Shaping a nanobody for a helical face of an Acinetobacter LprI family protein

The site on this Acinetobacter protein, from the LprI family of lysozyme inhibitors, mixes nonpolar side chains with several glutamates. That is an awkward combination, because covering the greasy parts also takes water away from nearby carboxylates, which is costly unless they find new partners. All structures and effects here are computed predictions and may not reflect real binding.

Target sequence, possibly a single domain: MIFNDILNCFLIEFKKFDKDLNFIYQKKMEKLSEKDRIKLKISQRNWIKKKENLCVANEEEYGRESHFEALACQTKMTEERILFLKNY

Starting nanobody: QVQLVESGGGLVQAGGSLRLSCAASGFTFSSRMMAWYRQAPGKEREWVAAILRDSSVTRYADSVKGRFTISRDNAKNTVYLQMNSLKPEDTAVYYCNVLGDKRTGGLRDYWGQGTQVTVSA

A model of the two together, with the target as the first chain:
Amino acid sequence: MIFNDILNCFLIEFKKFDKDLNFIYQKKMEKLSEKDRIKLKISQRNWIKKKENLCVANEEEYGRESHFEALACQTKMTEERILFLKNY
Amino acid sequence: QVQLVESGGGLVQAGGSLRLSCAASGFTFSSRMMAWYRQAPGKEREWVAAILRDSSVTRYADSVKGRFTISRDNAKNTVYLQMNSLKPEDTAVYYCNVLGDKRTGGLRDYWGQGTQVTVSA
């Protein structure tokens, strides 16, 4: 019960930045040339894979609370990616 | 044996500030994420704030966001809660513990006495 409330708090923060990222990505794609759109699409796919590989919970070593760390990791990477895209 | 000793509570007027401390022993403090919880009379214990092992991320319940700040000092095995702009609804016994549920190591079965915070209108 309390665990799920805490998890939802972390998840809501992540979802906020994820929504912002998707918005700015789409706005950049609308303005780019076809060649540059292809480049950004590949870059975004690679970034997603990197995020998913880096931000992994380790329940065996750190217990279920490691999911909070994984969400925090994803949120931080997403915030950094928003900044990168703004300057793209 | 696990010990959690909360301190720094007291009686304060609304709008005031308090700084809570929690001294931990009997487990590897630096390897655990820590949290503050509170329990008002007749209510269930609720989560207030959380901090990761290295202090890199903090999170707060909506009711305290912007007013409370959690911090930790791993060298002193201590977690802190700075409470500003206190409201009567913050009146509760405050507890520290590891972040998570009781299945994450049994540490959630050990609670200190807590520290009473009373905020007068």
């Amino acid at each position: 019960m309390i665990f799920n409330d805490i998890l939802n708090c972390f998840l809501i923060e992540f979802k906020k930045f994820d929504k912002d990222l998707n918005f700015i990505y789409q706005k950049k794609m609308e303005k780019l040339s076809e060649k540059d759109r292809i480049k950004l699409k590949i870059s975004q796919r690679n970034w997603i894979k990197k995020k998913e590989n880096l931000c992994v919970a380790n329940e065996e070593e750190y217990g279920r609370e490691s999911h909070f760390e994984a969400l925090a990791c994803q949120t931080k990477m997403t915030e950094e990616r928003i900044l990168f895209l703004k300057n793209y | 044996q696990v010990q959690l000793v909360e301190s720094g509570g007291g009686l304060v007027q609304a709008g005031g500030s308090l700084r809570l401390s929690c001294a931990a022993s009997g487990f590897t403090f630096s390897s655990r994420m820590m949290a503050w919880y509170r329990q008002a009379p007749g209510k269930e214990r609720e989560w207030v704030a959380a901090i990761l092992r290295d202090s890199s991320v903090t999170r707060y319940a909506d009711s305290v966001k912007g007013r409370f700040t959690i911090s930790r000092d791993n060298a002193k095995n201590t977690v802190y809660l700075q409470m500003n702009s206190l409201k009567p609804e913050d009146t509760a016994v405050y507890y520290c513990n590891v972040l998570g549920d009781k299945r994450t190591g049994g540490l959630r079965d050990y609670w200190g006495q807590g520290t009473q915070v009373t905020v007068s209108a």

Numbering is sequential along each chain, with no antibody scheme. Each variant is built on the best design so far and compared with it. The starting design has no reliable placement on the target, so its contacts are unknown.

The first variant changes R to K at position 53 in CDR2 and T to I at position 104 in CDR3. It is predicted to be a worse binder than the start. Its placement is also uncertain, so contacts offer no explanation.

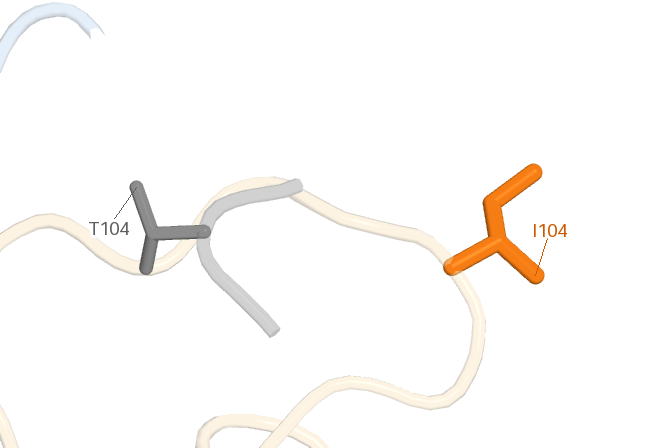
T to I at position 104, with the old binder laid onto the new pose and no target residue near enough to draw; close-ups show old side chains gray, new ones orange and target residues blue. Throughout, dashed lines are the polar contacts of just the one model drawn; the text goes by what most predictions agree on, which may be fewer bonds.

Next come R to S at position 53 and R to D at position 59, both in CDR2. The model has this variant binding more loosely, again without a settled pose. Trading two positive charges for a negative one plausibly suits an acidic site poorly.

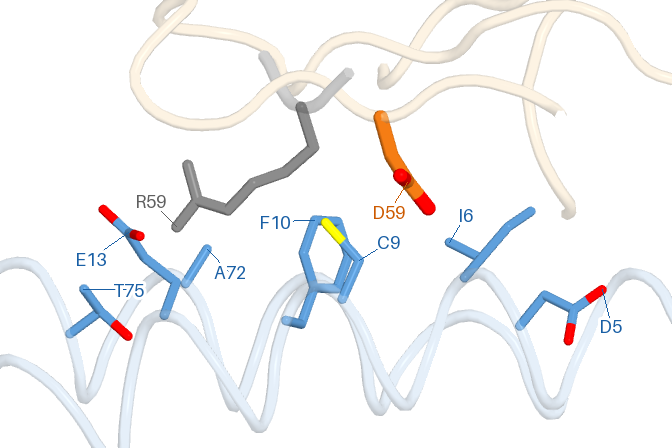
R to D at position 59, with target residues including C9, F10 and E13.

Another variant pairs M to F at position 33 in CDR1 with R to K at position 59. Its predicted association is on par with the start. Both swaps keep the side chain's general character, and the placement stays unresolved.

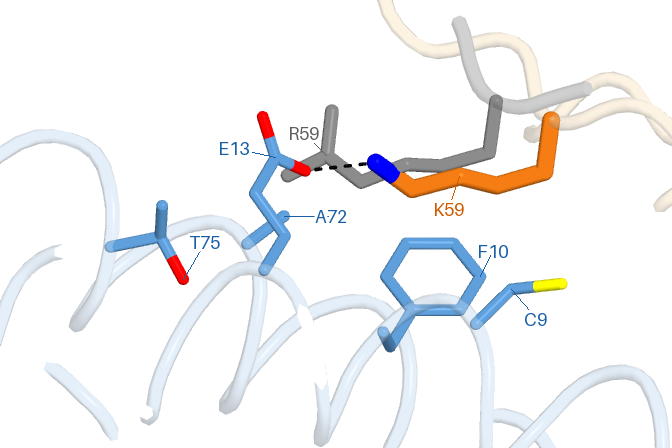
R to K at position 59, with the target's C9, F10, E13, A72 and T75.

With R to Y at position 53 and R to K at position 59, contact with the target is expected to weaken. No dependable pose emerges. The lost charge at 53 is a suspect, though the mutation is not tested alone.

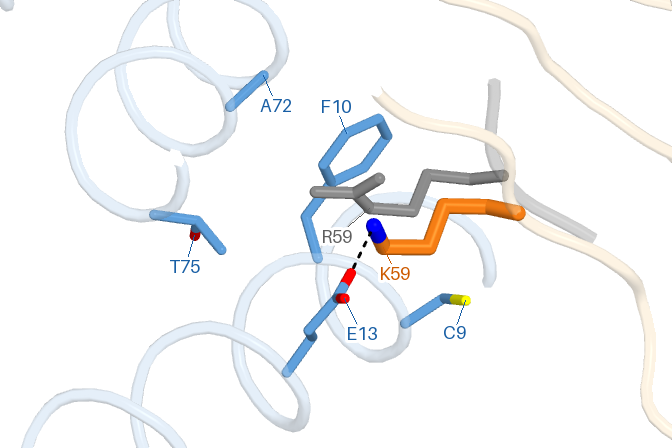
R to K at position 59, near the target's C9, F10, E13, A72 and T75.

The following variant takes L to P at position 52 in CDR2 and T to L at position 104. It is a worse predicted binder, still without a firm placement. Proline may distort the loop, but either mutation could be responsible.

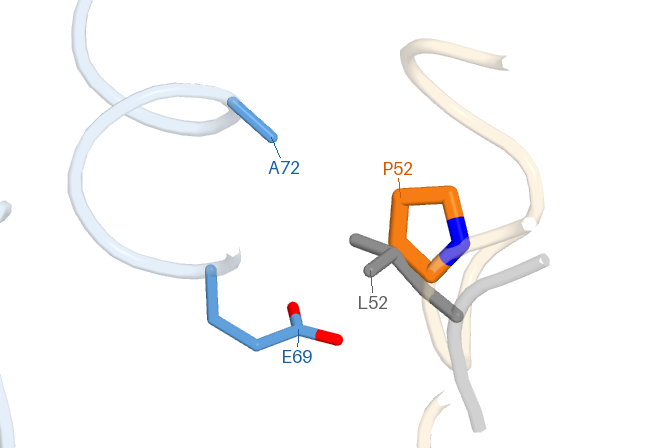
L to P at position 52, with the target's E69 and A72.

R to K at position 53 now comes with G to R at position 100 in CDR3. Modelled binding is much like that of the start. Extra positive charge at this spot does not settle the pose.

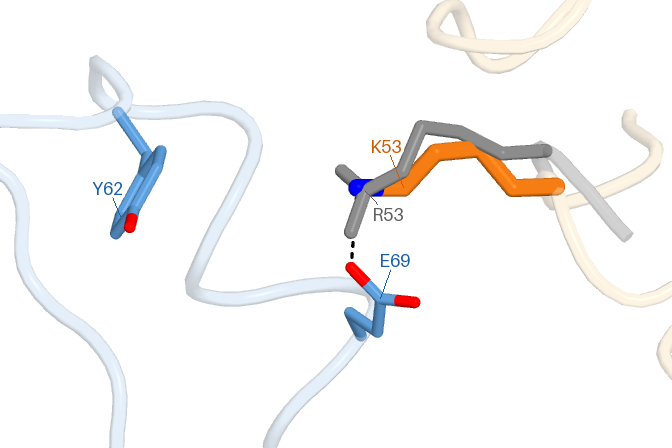
R to K at position 53, with the target's Y62 and E69.

For the binder carrying G to R at position 100 and D to S at position 101, computed association is about level with the start. The pose remains uncertain, so making CDR3 more positive does not appear to be enough.

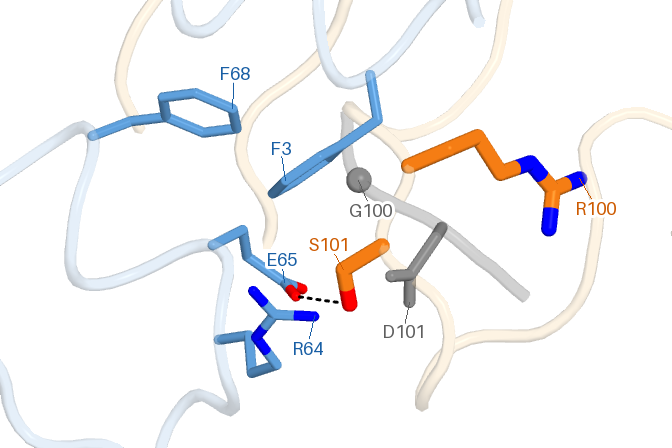
G to R at position 100 and D to S at position 101, with the target's F3, R64, E65 and F68.

When G to E at position 100 and D to L at position 101 are applied, the interaction is expected to weaken. There are no trustworthy contacts to say why, and the net charge is unchanged.

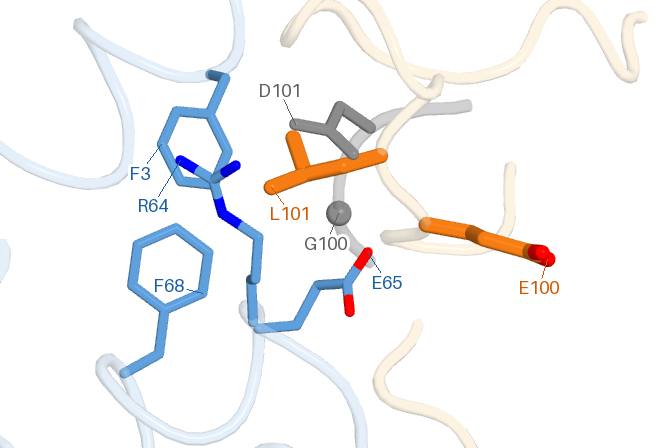
G to E at position 100 and D to L at position 101, with the target's F3, R64, E65 and F68.

The next variant has M to A at position 33 alone. It is predicted to be a better binder and becomes the best design so far. The nanobody now has a defined pose, with A33 just grazing the target's E65. Since the new contact is so light, the benefit probably comes from removing bulk, letting the loops approach the helix. Phenylalanine, tried here earlier, would not have made that room.

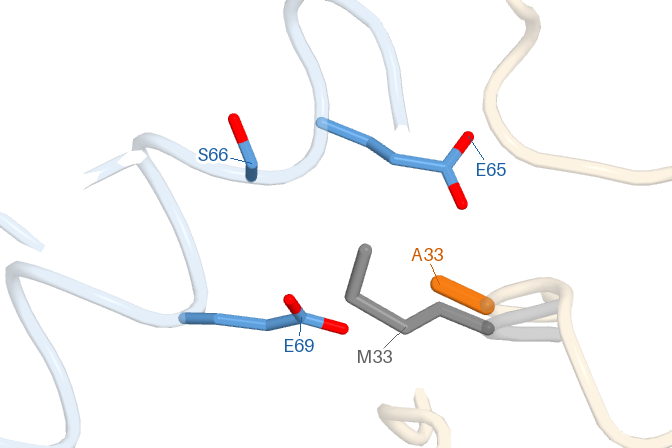
M to A at position 33, with the target's E65, S66 and E69.

On that background comes R to K at position 53 alone. The arginine lies against the target's Y62 and forms a salt bridge with E69. Predicted binding is about unchanged, and R53 stays. The lysine only brushes E69, so that particular bridge seems dispensable here, perhaps because the positive charge remains.

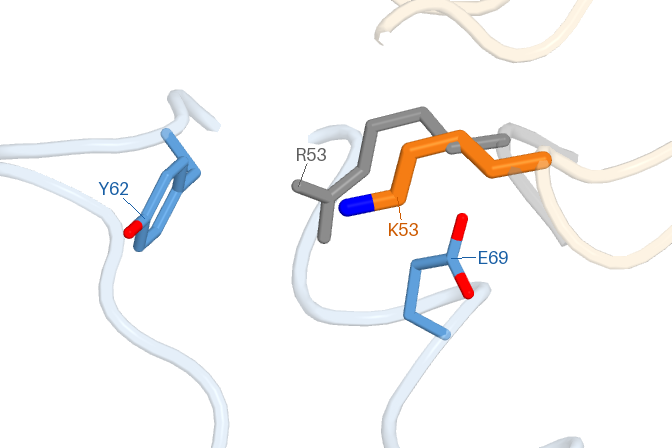
R to K at position 53, beside the target's Y62 and E69.

The next pair is S to R at position 31 in CDR1 and L to I at position 52. The serine barely reaches the target's Y62, while the leucine rests on F10 and E69. Predicted association is strongly favored over the best design so far, and both mutations carry forward. R31 forms a salt bridge with the target's E61 and leans on Y62, while I52 meets E69 and A72. The binder's A33 now sits against E65 and E69, and its framework R45 reaches the target's I2. A long cationic side chain suits a glutamate beside an aromatic ring, although the two mutations cannot be credited separately.

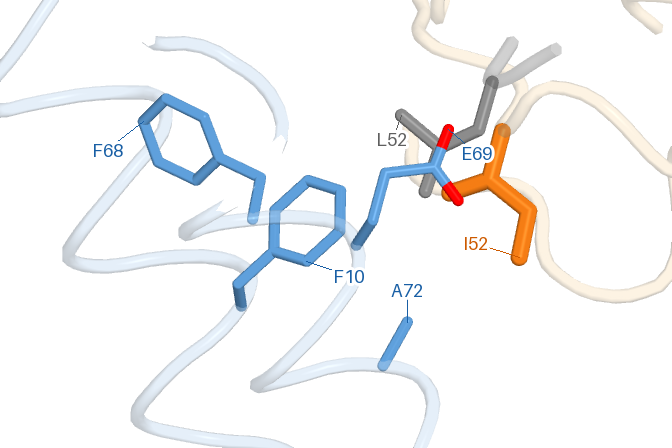
L to I at position 52, with the target's F10, F68, E69 and A72.

Then come R to S at position 31 and R to P at position 53. R31 holds the target's E61 and Y62, while R53 lies along Y62 and E69, bonding to E69 through both a salt bridge and a backbone hydrogen bond. Contact is expected to weaken sharply. The defined pose disappears, likely because two charge pairs go at once and proline constrains the loop.

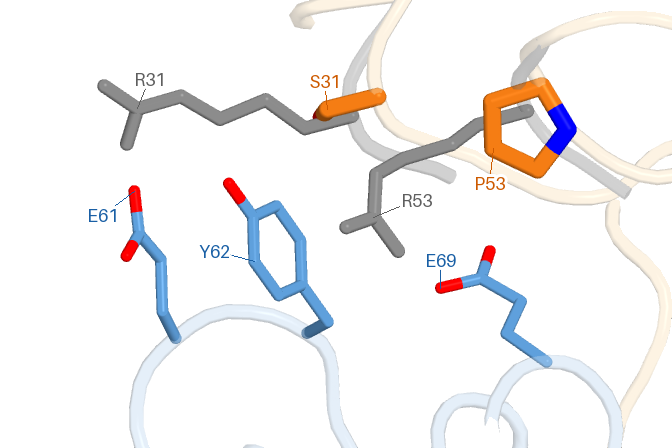
R to S at position 31 and R to P at position 53, with the target's E61, Y62 and E69.

Another variant combines A to I at position 50 and I to Y at position 52, both in CDR2. A50 touches the target's F10, and I52 touches E69 and A72. It is a far worse predicted binder, with no reliable placement. Two larger side chains probably overcrowd a close fit.

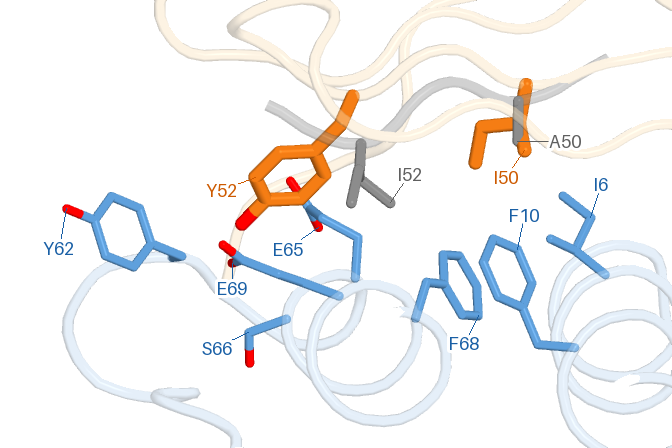
A to I at position 50 and I to Y at position 52, with target residues including F10, F68 and E69.

Next are R to F at position 31 and L to F at position 99 in CDR3. R31 engages the target's E61 and Y62, and L99 nestles among I6, F10 and F68. The model has this variant binding more loosely. F31 still touches both partners but cannot form the salt bridge. F99 leaves F10 and meets F3, I6, E65 and F68. The pose shifts, with the binder's A50 sliding from the target's F10 to I6, and I52 from A72 to F10. Either the lost charge or the displacement could be the cost.

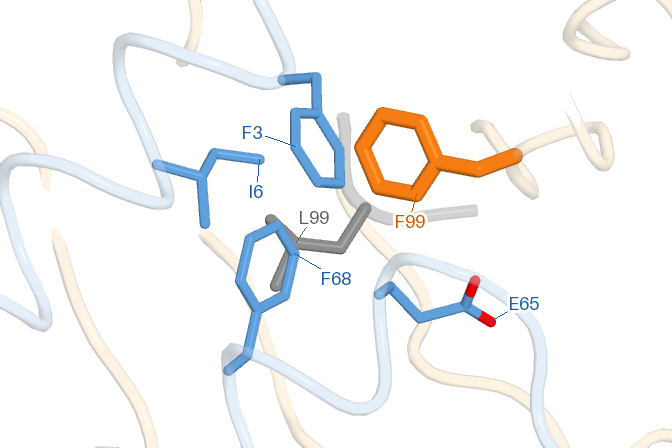
L to F at position 99, with the old binder laid onto the new pose and the target's F3, I6, E65 and F68.

I to V at position 52 and R to F at position 53 alter the residues meeting the target's Y62, E69 and A72. Predicted association is strongly disfavored, and the pose becomes uncertain. A ring cannot replace the charge facing E69, and valine may fill its space less well.

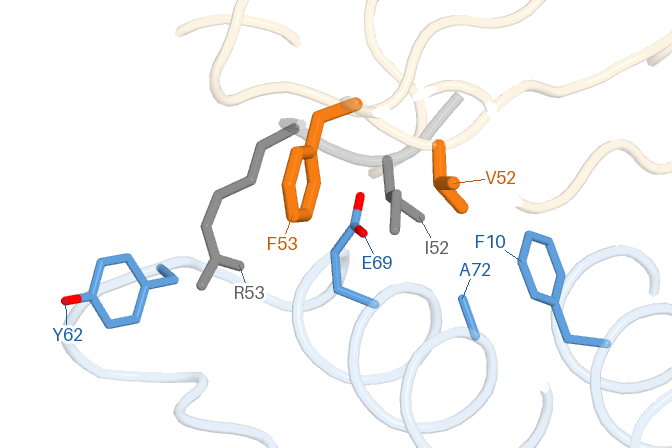
I to V at position 52 and R to F at position 53, with the target's F10, Y62, E69 and A72.

L to F at position 99 now appears alone, replacing the leucine among the target's I6, F10 and F68. The interaction is expected to weaken. F99 reaches I2, F3, I6, E65 and F68, but loses F10, and the pose shifts as before. This mutation is thus enough for a predicted loss even with R31 intact. The ring seems to pry the binder out of its preferred position despite touching more residues.

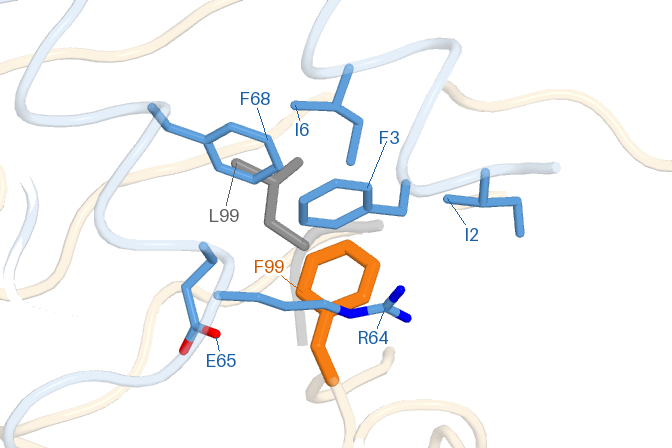
L to F at position 99, with the old binder laid onto the new pose and target residues including I2, F3, I6 and F68.

Another variant takes I to L at position 52 and L to G at position 107 in CDR3. I52 touches the target's E69 and A72, while L107 has no lasting contact. It is predicted to be a better binder, and both mutations are kept. L52 returns to F10 and E69, and the binder's L99 adds E65. The binder's A33, W47 and V57 lose the target's E69, D5 and A72, respectively. Leucine may fit F10 better, or glycine may let CDR3 relax; the pair does not separate these explanations.

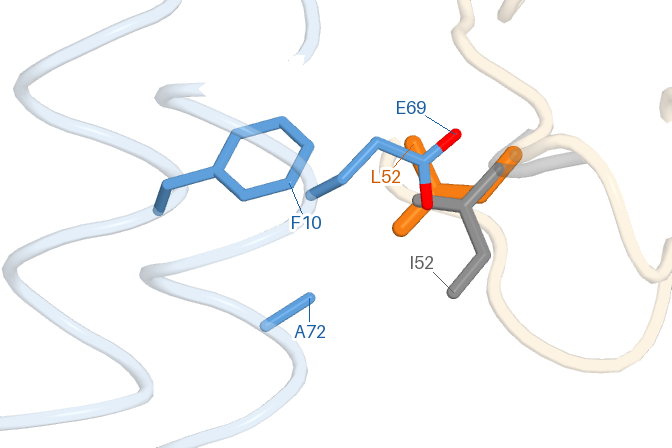
I to L at position 52, with the target's F10, E69 and A72.

That variant is the best overall, predicted to bind far better than the start, with moderate confidence in its interface. It differs from the start only by R31, A33 and G107.

Final sequence: QVQLVESGGGLVQAGGSLRLSCAASGFTFSRRAMAWYRQAPGKEREWVAAILRDSSVTRYADSVKGRFTISRDNAKNTVYLQMNSLKPEDTAVYYCNVLGDKRTGGGRDYWGQGTQVTVSA

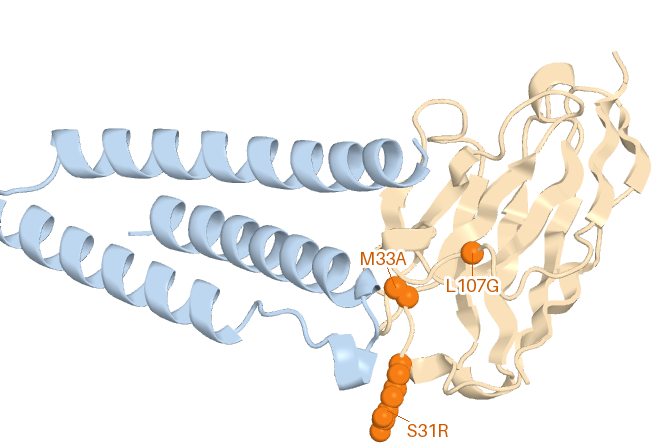
The final complex, with the target pale blue, the binder pale orange and side chains that differ from the start as orange spheres.

The predictions favor a binder that meets the target's glutamates with well-placed positive charges. The binder's R31, R32 and R53 pair with E61, E65 and E69, respectively, and R31 and R53 also rest on Y62. Lysine was tolerated at 53 on an earlier background, whereas every variant with an uncharged residue there fared worse, always alongside another mutation. Position 33 wants to be small, with alanine close enough for a backbone hydrogen bond to E65.

For the nonpolar patch, the predictions favor medium aliphatic side chains: the binder's L99 against I6, F10 and F68, and L52 against F10. The binder's R59 covers C9, F10 and E13, while its untested framework residues Y37, R45 and W47 cover I2, I6 and C9. Avoid phenylalanine at 99, added bulk at 50 and 52 together, and stripping positive charge from the loops facing the glutamates.